# Nanobody variants against a gp53-like domain-containing protein

The target was a gp53-like domain-containing protein from Enterobacter asburiae.

Target sequence: TGGNIVAGQGLYESGGAVRVYSSNNPPPSTIIDAIGSGGGWQQDSSGLIMQMGVVNRVGPSTGVTFPRAFPNYCIGVLLTLNMYIGSLKDSDANIRVLSHDQNGFSYGAAGEPETTSFWVAFGK

Starting nanobody (numbered sequentially, like the target): QVQLVESGGGLVQPGGSLRLSCVASGFTVSRYSMNWFRQAPGKEREFVAGVFWNGGTTYYADSVKGRFTVSRDDAKNTVYLQMNSLKPEDTGVYYCKRQSAFIPGDLWGQGTQVTVSS

A model of the two together, with the target as the first chain:
Amino acid sequence: TGGNIVAGQGLYESGGAVRVYSSNNPPPSTIIDAIGSGGGWQQDSSGLIMQMGVVNRVGPSTGVTFPRAFPNYCIGVLLTLNMYIGSLKDSDANIRVLSHDQNGFSYGAAGEPETTSFWVAFGK
Amino acid sequence: QVQLVESGGGLVQPGGSLRLSCVASGFTVSRYSMNWFRQAPGKEREFVAGVFWNGGTTYYADSVKGRFTVSRDDAKNTVYLQMNSLKPEDTGVYYCKRQSAFIPGDLWGQGTQVTVSS
Repeated sequence: TGGNIVAGQGLYESGGAVRVYSSNNPPPSTIIDAIGSGGGWQQDSSGLIMQMGVVNRVGPSTGVTFPRAFPNYCIGVLLTLNMYIGSLKDSDANIRVLSHDQNGFSYGAAGEPETTSFWVAFGK
Repeated sequence: QVQLVESGGGLVQPGGSLRLSCVASGFTVSRYSMNWFRQAPGKEREFVAGVFWNGGTTYYADSVKGRFTVSRDDAKNTVYLQMNSLKPEDTGVYYCKRQSAFIPGDLWGQGTQVTVSS
């Protein structure tokens, strides 16, 4: 007399190909861009947004606009050299995030030109 | 479609001034970090100046600091580069660039020639 439908293997549609979304089977997150093209974003069911990309440094400071503006805030940005082609000197270890907001971030580094950087940012 | 169109280049004597314009269509410049680059014949392109999306943060290559000023007019969707005290070393093709979050998304203009010679 439970008044509930009990499905021991889950409730499905589309001929058994798709499990019905529910509180214990939520819709998956979406990634807008292909990972191999260097960027994109994903929002999970909690509302946390993760964004990522690969950028070239352009000068003493480099400004990067997020693929998607965070609706409320950017918690922070992590950034590291993705590939290094020049001389192995200690100057390139000084990569750092200089600023961030809902729309993007800026970063700088000492040393060699022609570096790419991988970045990831979190927010809501 | 999106594009950037530079203008305002020309021939000028050392010590002279030029103002370059970069008109954007298909997107709003105030949403992006916008940059100027230049390329002399036989050399790689180099960063000159940039302005962040907030319009108030600007940055410059050491070689042009104090002489060049980058600015933006949001109503005209245009980025400017005011070049003063020009030197022969400033000669080259000047490009406007929209900085993207990832490499495939960068957008470049076709460039405008600046020649500084007596």

All structures and outcomes below come from computational prediction, and no affinity was measured.

## Y59F, F102L and I103V

In the starting binder, Y59 of CDR2 rested on target S61. In CDR3, F102 covered target G38 and G39, while I103 lay along target V54 to N56, hydrogen bonding backbone to backbone with V54. Set against the starting sequence, the variant was predicted to be a weaker binder. It could not be placed reliably on the target, so the responsible mutation was unclear. The starting sequence remained the parent.

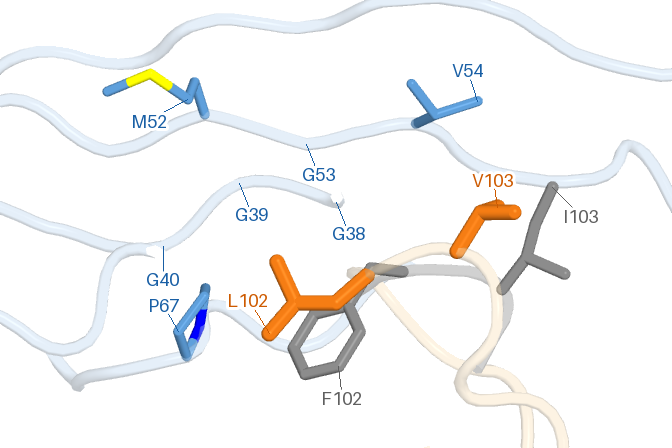
F102L and I103V near target G38, G39 and V54, with old side chains gray, new ones orange and target residues blue. Here and below, any dashes link polar atoms that lie close in one sampled model; the text goes by what most predictions agree on, which may be fewer bonds.

## Y59Q, A101P and I103V

Alongside the substitutions at Y59 and I103, this variant replaced CDR3 residue A101, which touched target P67 and hydrogen bonded through its backbone to target W119. Relative to the parent sequence, the mutations made the predicted interaction stronger, and all were carried forward.

Q59 hydrogen bonded to the backbone and side chain of target S61. P101 kept the earlier contacts and also packed against target W119, while V103 matched the contacts of isoleucine. Binder F102 gained target G53 and binder D106 bonded to target N56, although binder Y32 slipped away from target T65. An amide suits an exposed serine, and proline may have stiffened CDR3, but their contributions were not separated.

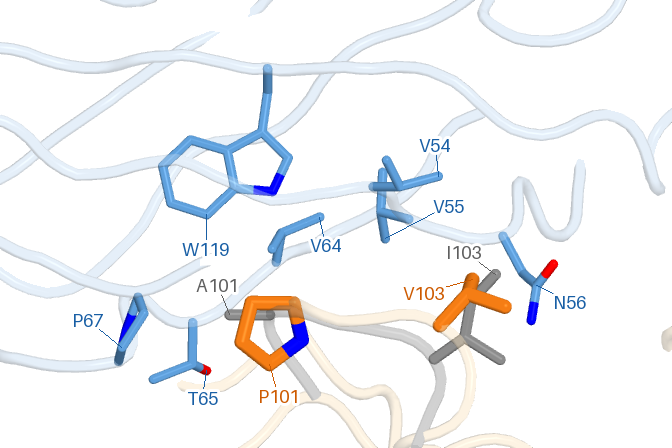
A101P and I103V beside target V54, V55, N56, P67 and W119.

## F52L, Q59A and Q99E

In CDR2, F52 covered target S61 to G63 and S106, and Q59 bonded to target S61. Q99 of CDR3 bonded to the backbone of target N56. The variant's predicted hold on the target was much weaker, and no dependable complex emerged. Alanine cannot form side-chain hydrogen bonds and glutamate lacks the donor group of glutamine, so lost polar contacts may have contributed.

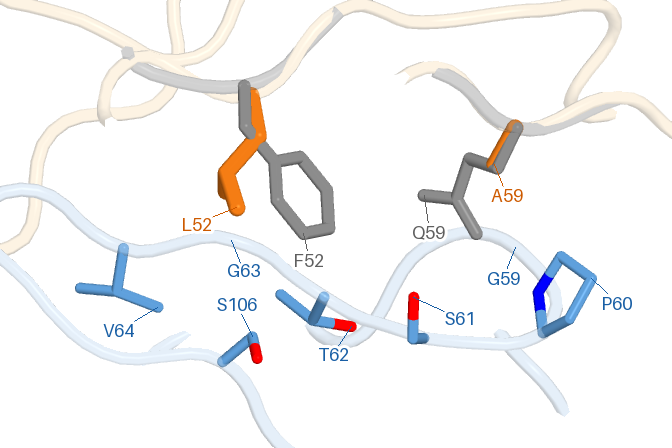
F52L and Q59A, overlaid on the parent's pose, near target S61, G63 and S106.

## R31N, Q99D and P101F

The backbone of R31, in CDR1, bonded to target T65. Q99 bonded to target N56, and P101 sat against target P67 and W119. In silico, affinity declined sharply relative to the parent sequence. The binding position was uncertain. Phenylalanine may have been too large for the proline site, or an acid may again have suited position 99 poorly.

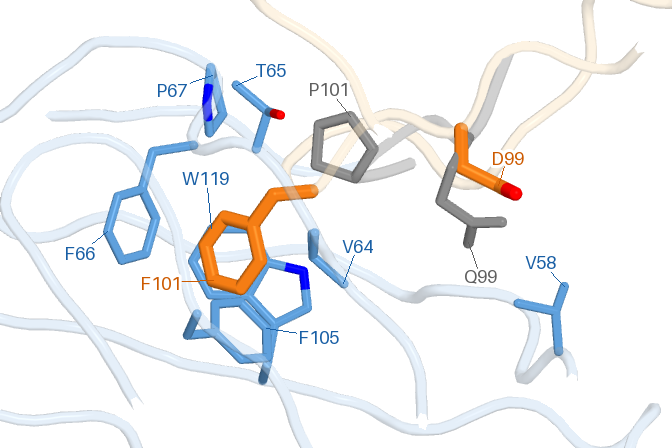
P101F and Q99D, overlaid on the parent's pose, near target V64, P67 and W119.

## Y32K, S100D and D106F

Binder Y32 only grazed target T65, as binder S100 did target V55, while D106 of CDR3 bonded to target N56. Scored against the parent sequence, the variant's predicted binding was judged far worse. No reliable arrangement was found. Phenylalanine could not replace the aspartate's hydrogen bond, although either new charge might also have disturbed the loops.

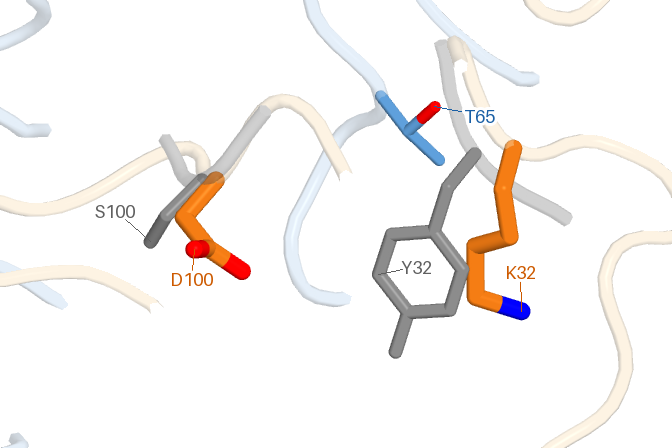
Y32K and S100D, shown with target T65.

## R31H, S100F and F102Y

R31 met target T65 through its backbone, S100 lay at the edge of the interface, and F102 spread over target G38 to G40, G53 and P67. Compared with the parent sequence, the variant was predicted to be a much weaker binder. Its placement was unresolved. A new ring at position 100 or a hydroxyl at 102 could have crowded CDR3 against the target.

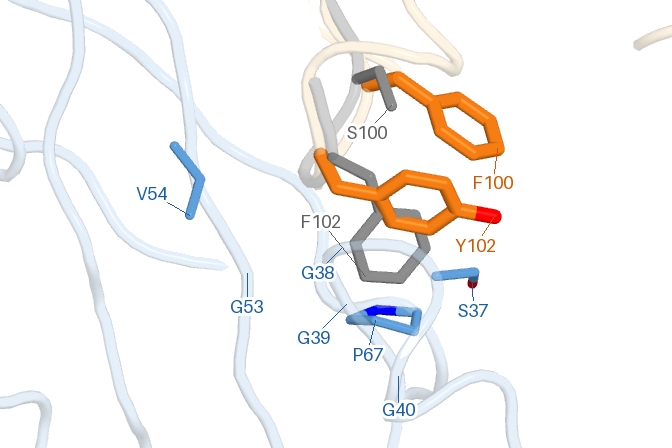
F102Y and S100F near target G38, G39, G40, G53 and P67.

## N35Y, S100E and F102L

N35 of CDR1 and S100 made only faint contact with target V58 and V55, respectively, and F102 covered the target's glycine patch. Relative to the parent sequence, the mutations weakened the predicted interaction.

Y35 packed against target V58 and bonded to the backbone of target G63, and E100 stayed peripheral. L102 reached only target G38 and G39. Glycines expose flat backbone that an aromatic ring can cover well, so the smaller footprint of leucine was a plausible cause.

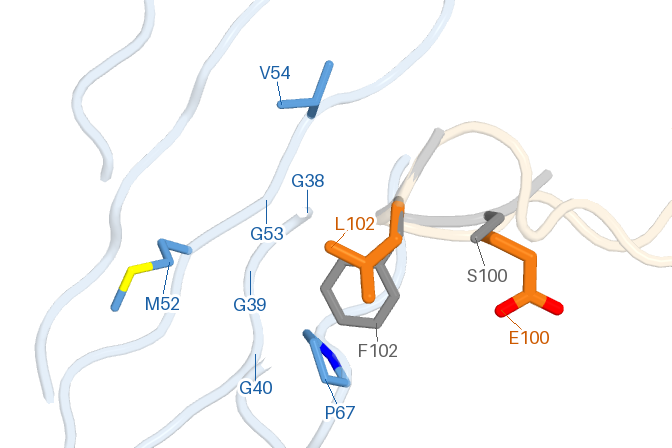
F102L and S100E near target G38, G39, G40, G53 and P67.

## S100Y and P101N

These neighboring CDR3 mutations replaced a serine that brushed target V55 and the proline against target P67 and W119. The variant's modelled hold on the target was far weaker, with no trustworthy binding geometry. Asparagine would loosen the loop and bring a polar group to a nonpolar site, though the bulk of Y100 could also have mattered.

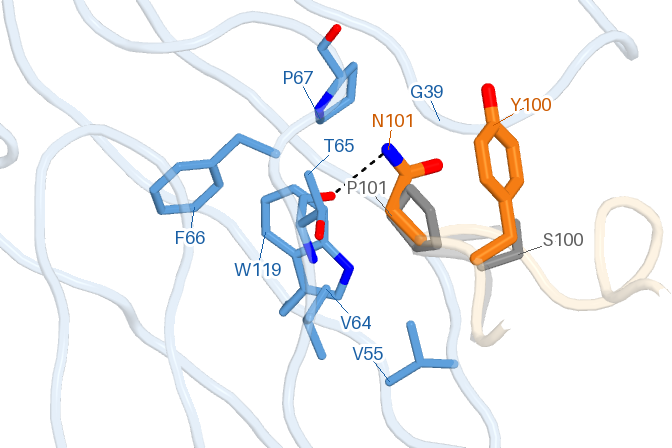
P101N and S100Y near target V55, P67 and W119.

## Y32V and D106T

Binder Y32 made marginal contact with target T65, and binder D106 bonded to target N56. In silico, affinity fell far below that of the parent sequence. The complex could not be modelled with confidence. A second loss involving these positions suggested that the aspartate's bond, a ring at position 32, or both helped organize the loops.

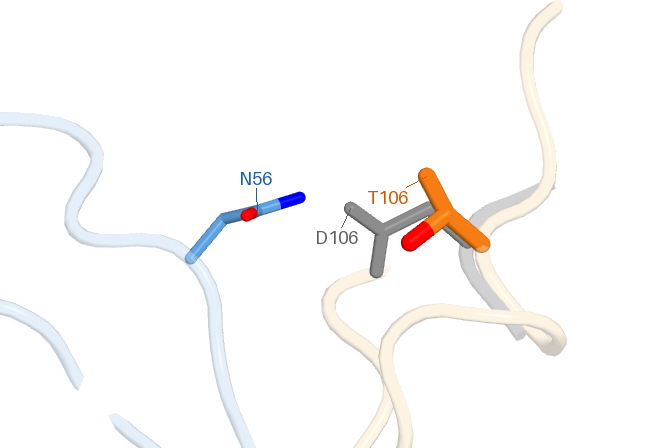
D106T beside target N56.

## Y32H, W53F and T57S

Y32 skimmed target T65, and T57 of CDR2 had no persistent target contact. W53, also in CDR2, lay against target G63, V64, D101 and N103 to F105, with a hydrogen bond to D101. When the variant was scored against the parent sequence, its predicted binding was judged better, and it became the new parent.

F53 kept the packing except at target D101, where the bond also disappeared. H32 and S57 remained peripheral. Binder Q59 lost its bond to the target S61 side chain, and binder F102 drew back from target G38. These contacts did not explain the gain.

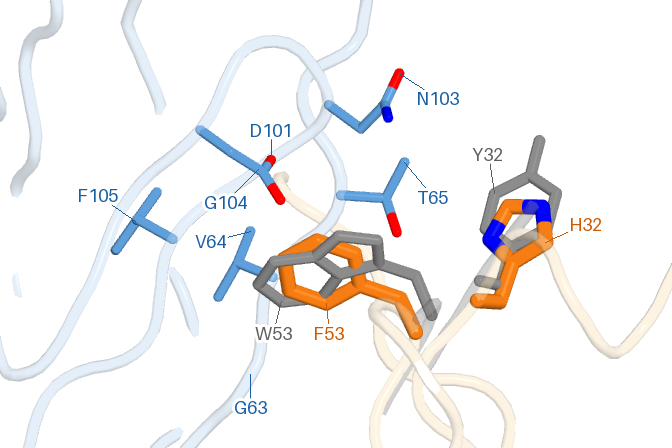
W53F and Y32H near target T65, D101, N103, G104 and F105.

## F53Y and V103A

F53 rested on target G63, V64 and N103 to F105. V103 paired with the backbone of target V54 and touched target V54 and V55. Set against the parent sequence, the variant was predicted to be a stronger binder, and both mutations were kept.

Y53 restored the bond to target D101 and added bonds to the backbone of target G104 and F105. A103 kept the valine's contacts and gained a backbone bond to target N56. The tyrosine hydroxyl, well matched to polar groups bordering the ring's site, was the likelier source of the gain, though it was not tested alone.

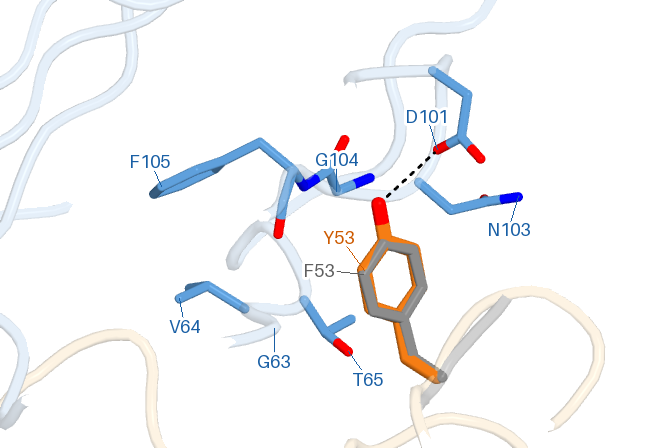
F53Y beside target D101, G104 and F105.

## P101T and A103V

P101 sat against target P67 and W119, with a backbone bond to the latter. A103 lay along target V54 and V55 and made backbone bonds to V54 and N56. Relative to the parent sequence, the mutations made the predicted interaction much weaker.

T101 touched target V64, F66, P67 and W119, but its backbone now bonded to target V54 instead of W119. V103 retained only its bond to target V54, and binder F102 lost target G53. Despite new contacts from binder F52 and Q99, the pattern suggested that CDR3 had shifted unfavorably without its proline.

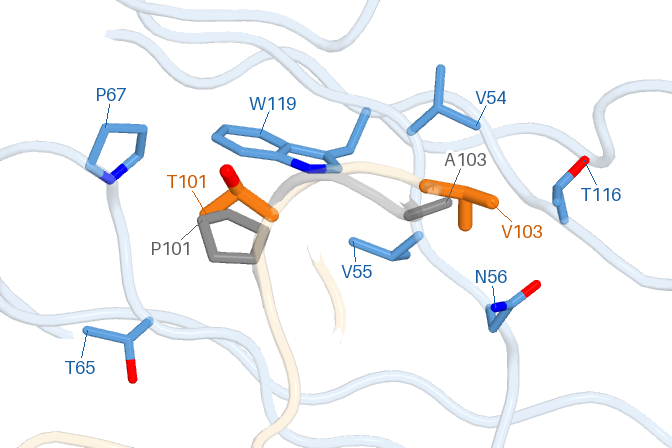
P101T and A103V near target V54, N56, P67 and W119.

## H32Y, S33A and N35Y

Within CDR1, H32 and N35 lightly touched target T65 and V58, respectively, while S33 lay against target G63 and bonded to its backbone. The variant's predicted hold on the target was much weaker.

Y32 and Y35 packed more closely, and Y35 bonded to target G63, which A33 only touched. Binder F52, Q59 and P101 also gained contacts. However, binder Y53 lost target G63 and V64, and binder A103 lost target V55. Added bulk in CDR1 may have displaced the neighboring loops, outweighing the new contacts.

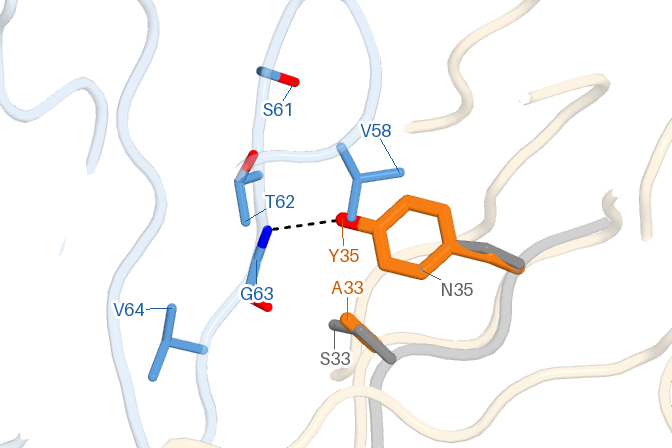
S33A and N35Y near target V58 and G63.

## K97H, A103V and P104E

In CDR3, K97 grazed target N56 and V58, A103 ran along target V54 to N56, and P104 had no lasting contact. In silico, affinity improved over the parent sequence, and all three mutations were carried forward.

V103 kept both backbone bonds and extended its packing to target N56 and T116. Binder Q99 settled against target T62 and V64, while H97 and E104 contributed little direct contact. Valine favors an extended strand and may have fitted better here, although H97 or E104 could have helped indirectly. Its presence in this variant pointed to P101T as the likelier cause of the earlier loss with A103V.

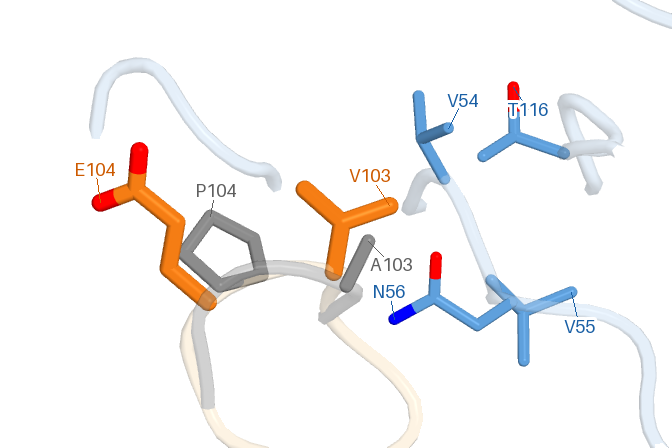
A103V and P104E near target V54, V55, N56 and T116.

## R31Y and Y53D

R31 made a backbone bond to target T65, and Y53 both packed and hydrogen bonded around target D101, G104 and F105. Scored against the parent sequence, predicted binding was judged far worse. The variant had no well-defined position on the target. Aspartate removed the ring and would place a negative charge near target D101, a probable penalty, although R31Y was not assessed separately.

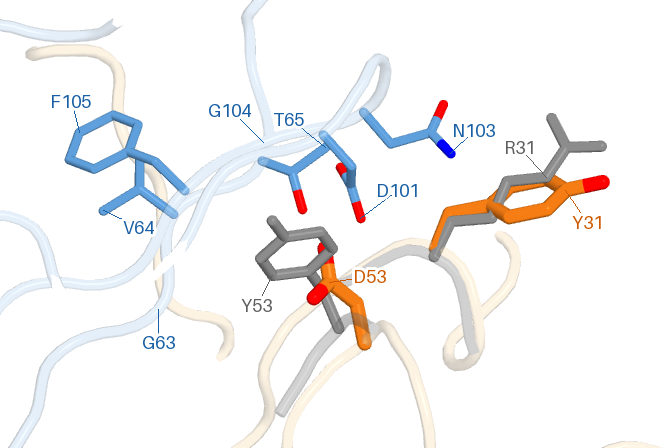
Y53D and R31Y, overlaid on the parent's pose, near target T65, D101, G104 and F105.

## Y53F, N54R and Q99H

Y53 bonded to target D101, G104 and F105, and its CDR2 neighbor N54 brushed target S99 and D101. Binder Q99 bonded to target N56 and touched target T62 and V64. Compared with the parent sequence, the variant was predicted to be a much weaker binder.

F53 made no hydrogen bonds and touched only target T65, N103 and G104, while R54 stayed peripheral. H99 bonded to the target backbone at N56 and G63 but traded its earlier packing for target V58. Because F53 had been tolerated before, the missing hydroxyl was probably only part of the explanation.

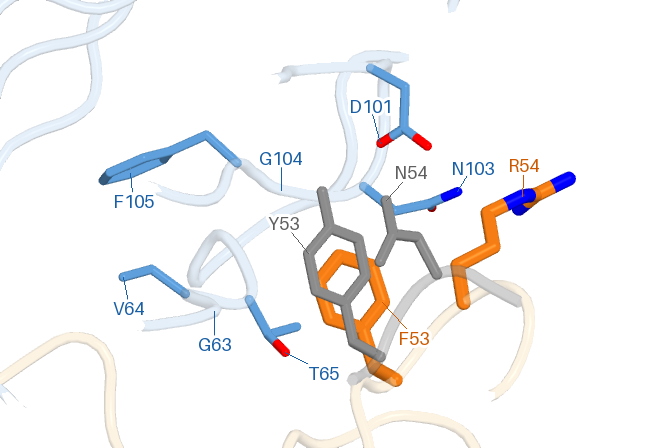
Y53F and N54R near target T65, D101, N103 and G104.

## N54S, Q99W and S100T

Binder N54 lay just within reach of target S99 and D101, as S100 did of target V55 and V64. Binder Q99 sat among target N56, T62 and V64. Relative to the parent sequence, the mutations greatly weakened the predicted interaction. No convincing complex formed, possibly because tryptophan was too bulky for the glutamine's site.

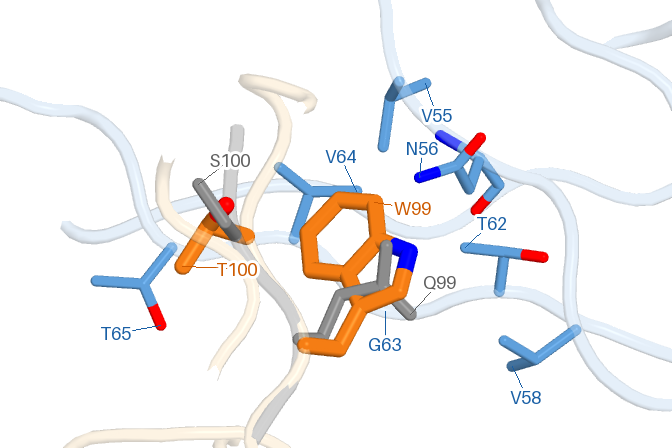
Q99W and S100T, overlaid on the parent's pose, near target N56, T62 and V64.

## Q59T and F102S

Q59 touched target S61 and bonded to its backbone, and F102 covered target G38 to G40, G53 and P67. The variant's modelled hold on the target was far weaker.

The shorter T59 hardly reached target P60 and S61. S102 bonded to the target backbone at G38 and V54 but packed only against G38. Binder F47 gained target V58, whereas P101 lost its packing with target W119, and V103 lost target T116 and its bond to N56. The serine's bonds apparently could not make up for the lost ring and the shorter reach at position 59.

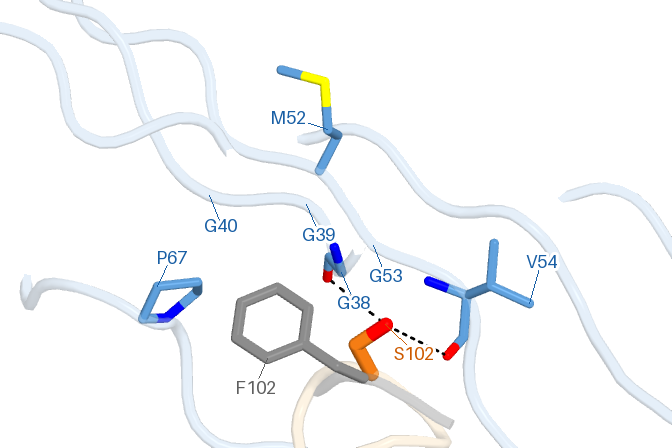
F102S near target G38, G39, G40, G53 and V54.

## The best design and what the target favors

The best design carried Y32H, W53Y, T57S, Y59Q, K97H, A101P, I103V and P104E. It was predicted to bind far better than the starting nanobody, with a confidently modelled interface.

Final sequence: QVQLVESGGGLVQPGGSLRLSCVASGFTVSRHSMNWFRQAPGKEREFVAGVFYNGGSTQYADSVKGRFTVSRDDAKNTVYLQMNSLKPEDTGVYYCHRQSPFVEGDLWGQGTQVTVSS

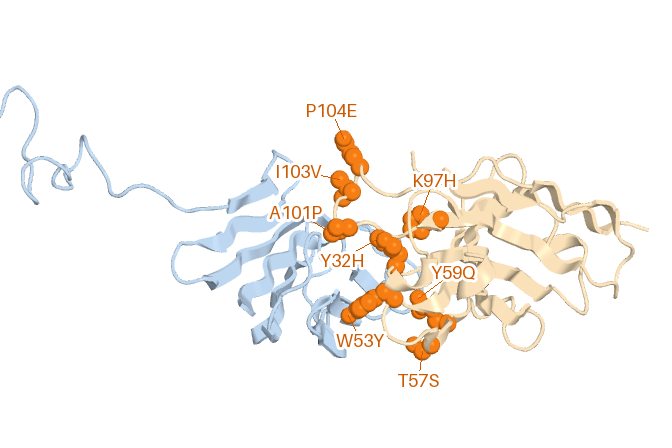
The final complex, with the target pale blue, the binder pale orange and side chains that differ from the start as orange spheres.

Mutations were always combined, so preferences at single positions remain inferences. In CDR3, the predictions favored proline at 101 against target P67 and W119, phenylalanine at 102 over the glycine patch, and a small nonpolar residue at 103, valine in the best design, pairing with the backbone of target V54. Binder Q99 and D106 supplied hydrogen bonds to target N56.

In CDR2, they favored an aromatic residue at 53, preferably tyrosine bonding to target D101, G104 and F105, and a polar side chain at 59 long enough to bond to target S61, as glutamine was. Binder F52 and S33 met target G63, the R31 backbone bonded to target T65, and framework F37 and F47 covered target V58 to P60.

The predictions disfavored variants that replaced Q99, S100, P101, F102 or D106, placed an acid at 53, or put tyrosine at 35. Extra contacts did not appear to help when they came at the cost of the fit of binder residues 53 and 101 to 103.